# Designing a minibinder against a sialidase domain-containing protein

Target, from bacterium ADurb.Bin429: MPCYPGTVRENYHEPHVVELPSGKLIGAIRVQDDSSAVVANAGVTPFSILMTASTDGGQTWTTAQPLNFHGSPPHLLRHSSGVLVMSYGYRQEPYGERIALSDDEGQRWQHDYILRDDAPDWDLGYPASVETADGSILTIYYQKPQASGDKCALLWSRWRLP

Starting binder, 78 residues: QDEVMSIKDIDPEMKKAMKKAASRFKNVLKRGERRGGGRSKDNIEKALKAIKKFLKFLDDSDDGDDDDDPRFVFVVFN

Predicted complex (target, then binder):
């Protein structure tokens, strides 16, 4: 997979892939910057998500394209409605867990729907989502509940597409 | 969105969905663990241990553990 111009492979982390009914693969990749600011200097939001796709079973991939909104490791779910659901941790204030939605196979995303925004610090996320039998979505992640102080917990959210 | 569920009150279809979600979460955490990375590594490892226990609990669960009548399932790790 070719990197977005000005970024390097070392910036790319924790990819997740979903297959569409057509056989097309959609990939979401966490991008991270460090003190050298390579990602920021390339015009990409540091600590964000890039998209890529494959139409040949993962043999070749499109050049990674920035979504340019803040997000931690992404998880992709293809909902039975055809909407792609991206879950991600939000490791800036207000800390929590968020959702982005695409109705056009990942080309455009409506982002920053809030699942919760009550985490006390950045140490959170790594969400995973499934669709339940009635079409609702169940998302699991870790974060500190407000009542637990410094301890992390496994937390669940059940929600529906808007 | 912040519904609290007791494991004893969860119907079989929701248990199936929870098991599937927990399995996906485990795989997501494993990717984070392999980075060897950063200040999150300790909590990722603890979350992995906790979710593995949760998955085993769901697989081994019969109806014998209701002495406390727990209404919630929170898995807390340090």
């Amino acid at each position: 997979m070719p990197c977005y111009p000005g970024t390097v492979r070392e910036n790319y982390h924790e990819p997740h892939v979903v297959e569409l009914p057509s056989g097309k693969l959609i990939g979401a990749i966490r991008v991270q910057d460090d003190s050298s600011a390579v990602v920021a200097n390339a015009g990409v939001t540091p600590f964000s998500i890039l998209m890529t796709a494959s139409t040949d079973g993962g043999q070749t991939w499109t050049t990674a394209q920035p979504l340019n909104f803040h997000g931690s490791p992404p998880h992709l779910l293809r909902h039975s409605s055809g909407v792609l659901v991206m879950s991600y941790g939000y490791r800036q204030e207000p800390y929590g867990e968020r959702i982005a939605l695409s109705d056009d196979e990942g080309q455009r995303w409506q982002h920053d729907y809030i699942l919760r925004d009550d985490a006390p610090d950045w140490d959170l996320g790594y969400p995973a989502s499934v669709e339940t039998a009635d079409g609702s979505i169940l998302t699991i992640y870790y974060q500190k509940p407000q009542a637990s102080g410094d301890k992390c917990a496994l937390l669940w959210s059940r929600w529906r597409l808007p | 969105q912040d519904e609290v569920m007791s494991i004893k009150d969860i119907d079989p279809e929701m248990k199936k969905a929870m098991k599937k979600a927990a399995s996906r979460f485990k795989n997501v955490l494993k990717r984070g663990e392999r980075r060897g990375g950063g200040r999150s590594k300790d909590n990722i490892e603890k979350a992995l241990k906790a979710i593995k226990k949760f998955l085993k609990f769901l697989d081994d669960s019969d109806d014998g553990d209701d002495d406390d009548d727990p209404r919630f399932v929170f898995v807390v790790f340090n």

The binder's two helices cover a largely hydrophobic target surface that includes Y126, V130, L138, Y142, L154 and W156. The loop between them reaches target R91, W122 and D123, while the binder's C-terminal strand pairs with a target strand.

All structures and outcomes here are computed, with each verdict coming from a model's prediction and none from an experiment. Each mutant is made from the current lead, initially the starting binder, and compared with it.

## The two helices

Problem: Does M14H improve predicted binding?

Solution: No, predicted binding declines sharply. Binder M14, in the first helix, rests against target R158, but the mutant cannot be placed reliably. A polar ring may be a poor substitute for flexible, hydrophobic methionine.

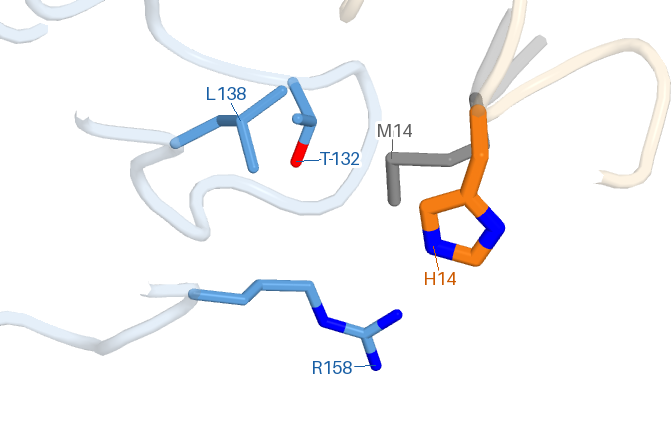
M14H beside target T132, L138 and R158, with the old side chain gray, the new one orange and target residues blue. These views use one predicted model apiece and draw its polar contacts as dashes; only those that persist from model to model count as bonds in the text.

Problem: What is the expected outcome of N43H?

Solution: Probably diminished binding. In the second helix, histidine keeps asparagine's hydrogen bond to target D123 and its packing against D123 and C152. The contacts do not explain the decline, though the ring may be too bulky.

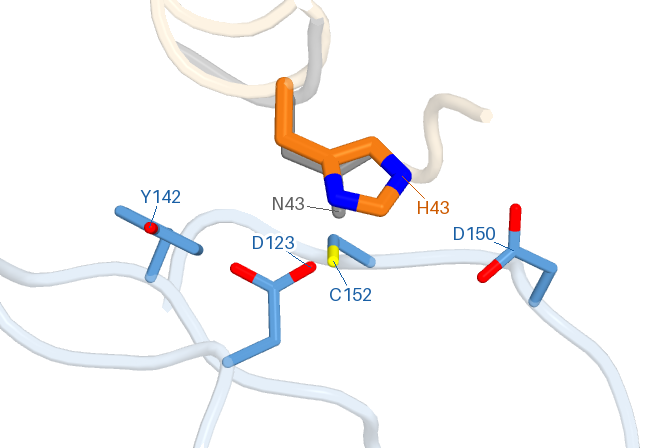
N43H with target D123, Y142 and C152.

Problem: Is L29K with I44F predicted to bind tighter, looser or the same?

Solution: Much looser. Binder L29 and I44, one from each helix, both meet target Y126, and L29 also meets Y142. The mutant has no dependable pose. Either a charge or extra bulk could upset this aromatic patch.

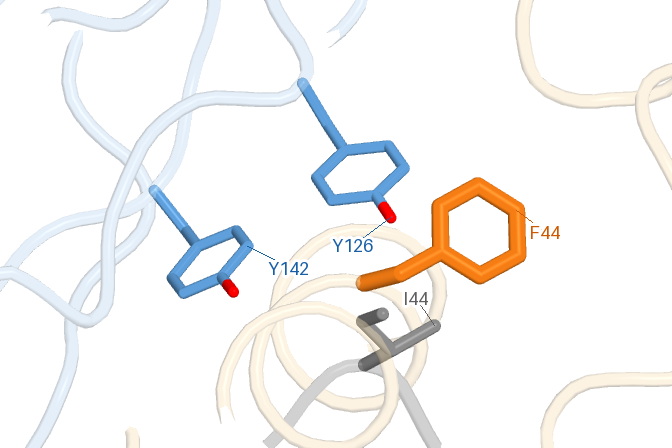
I44F, laid onto the earlier design's pose, with target Y126 and Y142.

Problem: Does R24E improve modelled binding?

Solution: Yes, modelled binding improves, and this mutant becomes the current lead. Arginine in the first helix lay against target V130 and hydrogen-bonded to the S129 backbone. Glutamate instead hydrogen-bonds to target H75, plausibly a better polar match. Binder A17, N43 and F77 also gain contacts, although E13 loses one.

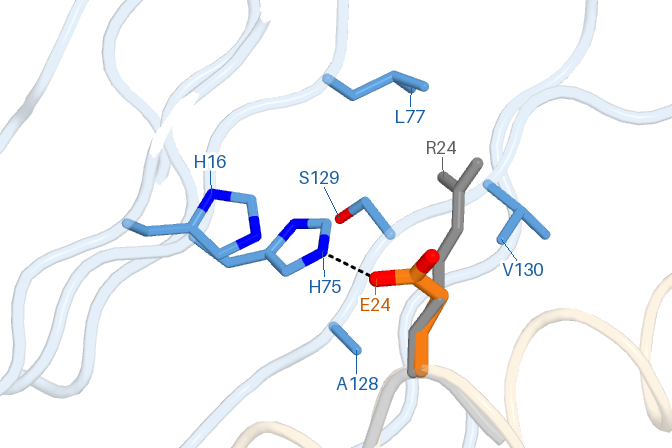
R24E with target H75, S129 and V130.

## The connecting loop and the paired strand

Problem: What outcome is expected from G37T?

Solution: Probably much diminished binding. Neither residue holds a steady target contact, yet nearby binder S40 loses its hydrogen bonds to target R91 and D123. The loop may need a backbone shape that glycine adopts more easily.

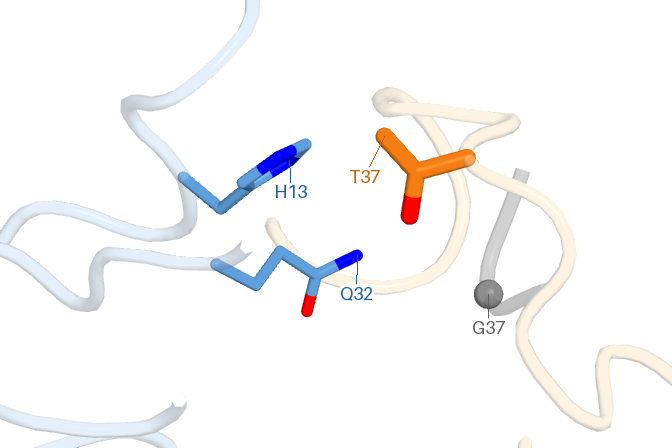
G37T near target H13 and Q32, with the old binder laid onto the new pose.

Problem: For L29Y with F74L, is the forecast tighter, looser or the same?

Solution: Far looser, with no trustworthy placement. Binder L29 sat against target Y126 and Y142, and the strand's F74 against target W156. Crowding at the first site or lost aromatic packing at the second could be responsible.

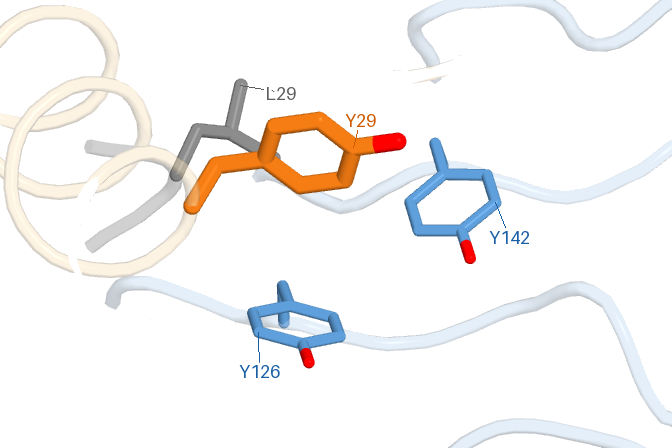
L29Y with target Y126 and Y142.

Problem: Do V75R and F77H together improve predicted binding?

Solution: Yes, and both pass into the current lead. Binder R75 keeps valine's backbone pairing with target W156, extends it to R158 and forms a salt bridge with D118, despite the nearby positive R116. Binder H77 retains phenylalanine's contacts, reaches target W159, and adds hydrogen bonds to S157 and the L115 backbone. This edge seems to reward polar partners, though neither replacement is tested alone.

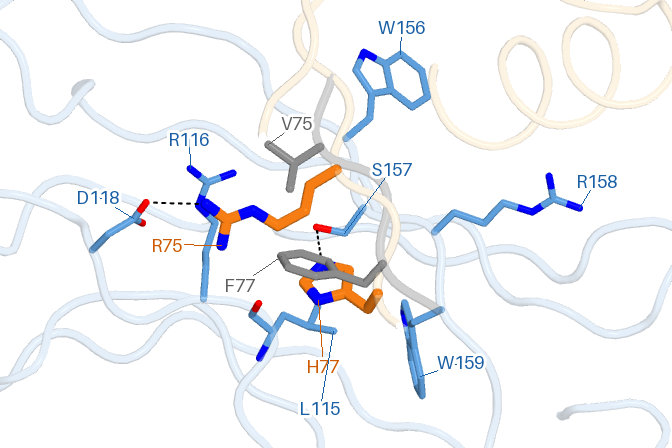
V75R and F77H with target L115, R116, D118, S157, R158 and W159.

## The aromatic surface and its borders

Problem: What is the expected effect of A47M?

Solution: Probably unchanged binding, so the current lead stays. Alanine in the second helix touches target Y142, and methionine also reaches C152, A153 and L154. Binder A17 and R75 lose packing elsewhere, perhaps offsetting the gain.

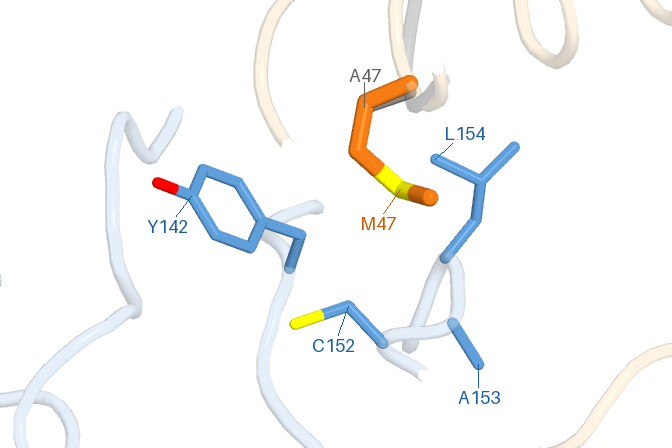
A47M with target Y142, C152, A153 and L154.

Problem: What is the modelled verdict on E24D, S40L and A47I together: tighter, looser or the same?

Solution: Much looser. Binder D24 still hydrogen-bonds to target H75, and I47 adds target C152 to its Y142 contact. Leucine at loop position 40, however, trades serine's hydrogen bonds with target R91 and D123 for packing on W122. That is a likely cost, although binder R35 also loses its salt bridge to target E14.

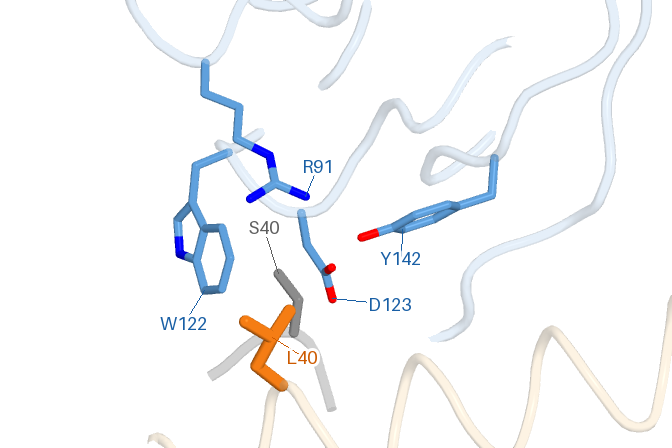
S40L with target R91, W122 and D123.

Problem: Does combining A21V, N43Y and I51F improve computed binding?

Solution: No, computed binding drops steeply, and the pose is uncertain. Binder A21 nestled against target V130 and W156, N43 hydrogen-bonded to target D123, and I51 met target L154. All three replacements add bulk, so crowding is plausible, but no single one can be blamed.

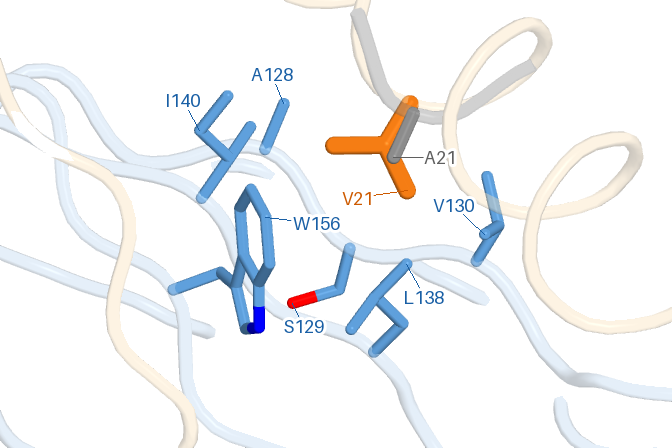
A21V with target V130, L138, I140 and W156.

Problem: What is expected of D2Y, F72K and H77R together?

Solution: Probably greatly diminished binding. Binder Y2 exchanges a salt bridge to target R116 for packing on L155, and K72 gives up phenylalanine's contact with target W156. Binder R77 gains a salt bridge to target D118 but sits near positive R116 and loses histidine's hydrogen bonds. Binder V73 also loses its backbone pairing, suggesting a dislodged strand.

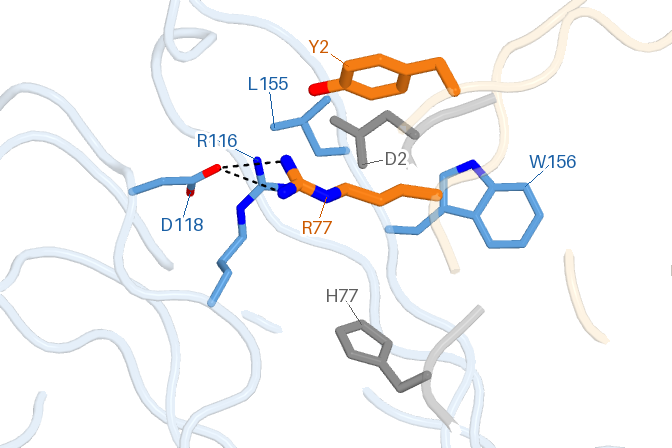
H77R and D2Y with target R116, D118 and L155, with the old binder laid onto the new pose.

## The first helix and the loop beyond it

Problem: Should G32A with R39P bind tighter, looser or the same in the model?

Solution: Looser. Binder A32 packs against target Y126, which glycine only grazed, and P39 contacts target Y126 and Y142 in place of arginine's W122. Meanwhile binder L29 loses target Y142, and R35 its salt bridge to target E14. The new contacts may come at the price of shifting the helix end and loop.

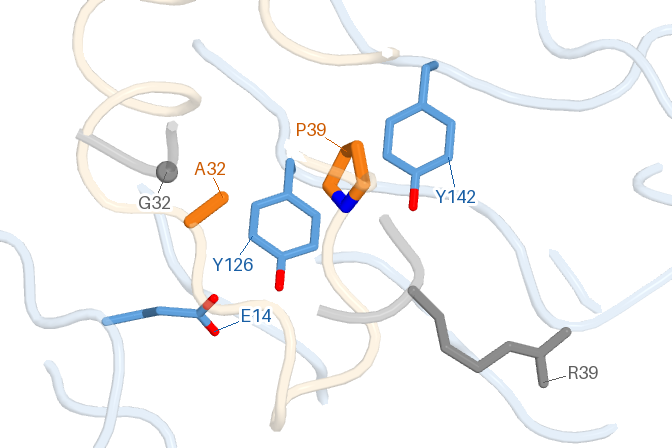
R39P and G32A with target E14, Y126 and Y142, with the old binder laid onto the new pose.

Problem: Do A17G, L29M and R31K improve predicted binding?

Solution: No, predicted binding falls markedly. Binder G17 only brushes target T132, where alanine packed. Binder M29 keeps both tyrosine contacts, and K31 gains a hydrogen bond to the target P15 backbone. Binder S40 again loses its bonds to target R91 and D123. Glycine may also weaken the helix, but the causes cannot be separated.

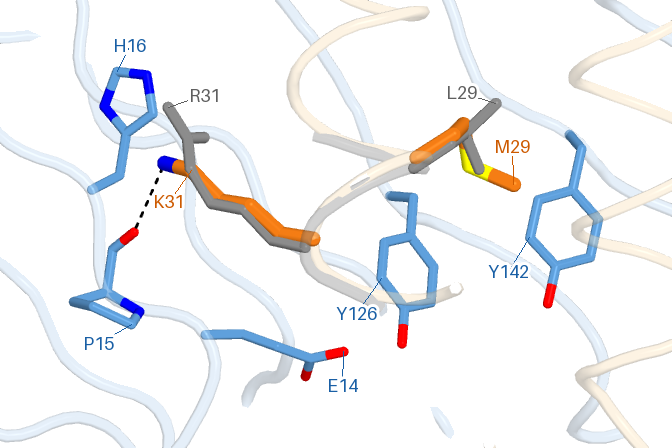
L29M and R31K with target P15, Y126 and Y142.

Problem: What is the expected outcome of A21F with G32Y?

Solution: Probably severely diminished binding, and the model finds no convincing pose. Binder A21 fitted against target V130 and W156, while G32 skimmed target E14 and Y126. Large rings at these small positions may hold the helix off the surface.

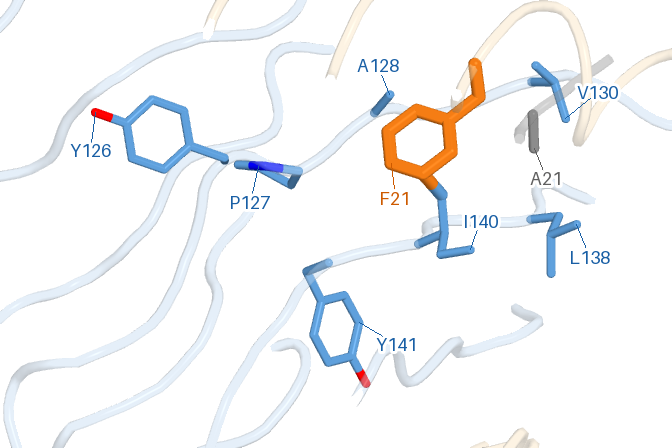
A21F with target V130, L138 and I140.

Problem: On the current lead, is G37T predicted to be tighter, looser or the same?

Solution: Looser, though less drastically than before. Position 37 still has no lasting target contact. Binder S40 gains packing on target W122, but R35 loses its salt bridge to target E14, again suggesting an indirect effect through loop shape.

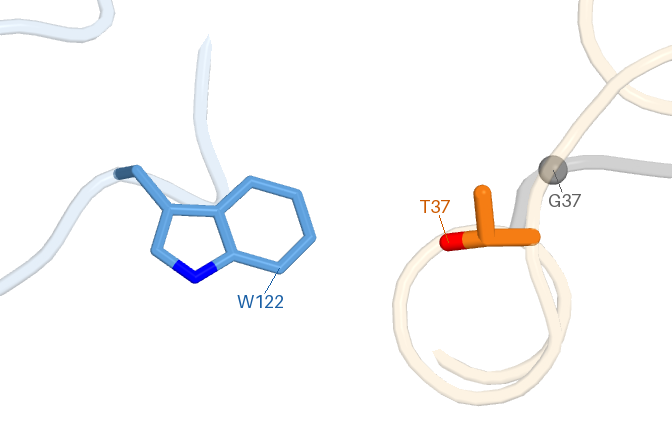
G37T near target W122, with the old binder laid onto the new pose.

Problem: Do R39F, N43S and V76D improve predicted binding?

Solution: Yes, and all three enter the current lead. Binder F39 packs on target W122 as arginine did, now ring against ring. The smaller S43 keeps the hydrogen bond to target D123, while neighboring S40 gains one to target Y142. In the strand, D76 forms a salt bridge with target R158, which valine scarcely reached. Each change is chemically plausible, but their shares are unknown.

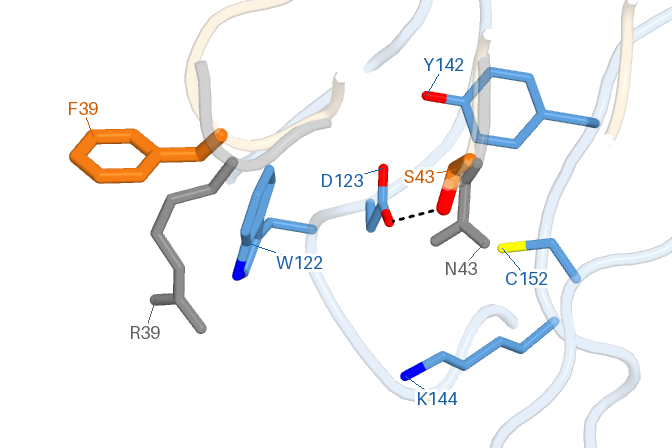
N43S and R39F with target W122, D123 and Y142.

## What the target wants

The best design carries R24E, R39F, N43S, V75R, V76D and F77H, and is predicted to bind far better than the start.

Final sequence: QDEVMSIKDIDPEMKKAMKKAASEFKNVLKRGERRGGGFSKDSIEKALKAIKKFLKFLDDSDDGDDDDDPRFVFRDHN

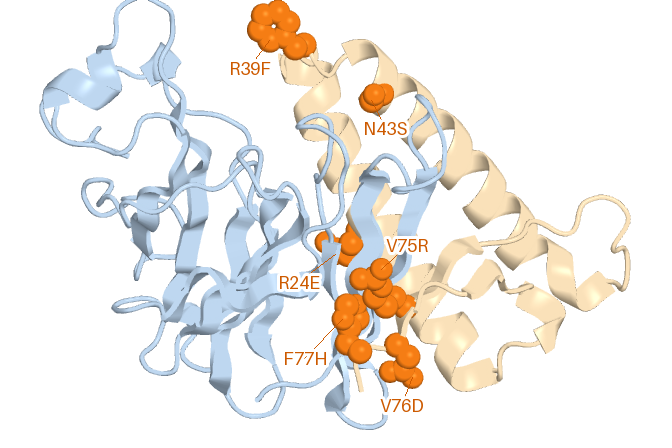
The whole final complex, with the target pale blue, the binder pale orange and side chains that differ from the start as orange spheres.

The predictions favor a hydrophobic center. Binder M14 and M18 cover target L138, F25, V28, L29 and I44 surround target Y126, and F54, F72 and F74 meet target W156. Binder positions 21 and 32 appear to need small side chains, although that evidence comes from combined replacements.

Around this center, they favor matched polar groups: binder E24 for target H75, S40 for target R91 and D123, and a small hydrogen-bonding residue at 43 for D123. The paired strand does well with R75 facing target D118, D76 facing target R158, and H77 bonding to target S157.

The models argue against histidine at binder position 14 or 43, threonine in place of G37, and changes that disturb the S40 hydrogen bonds or the strand pairing. Extra packing alone, as at position 47, brings no predicted gain.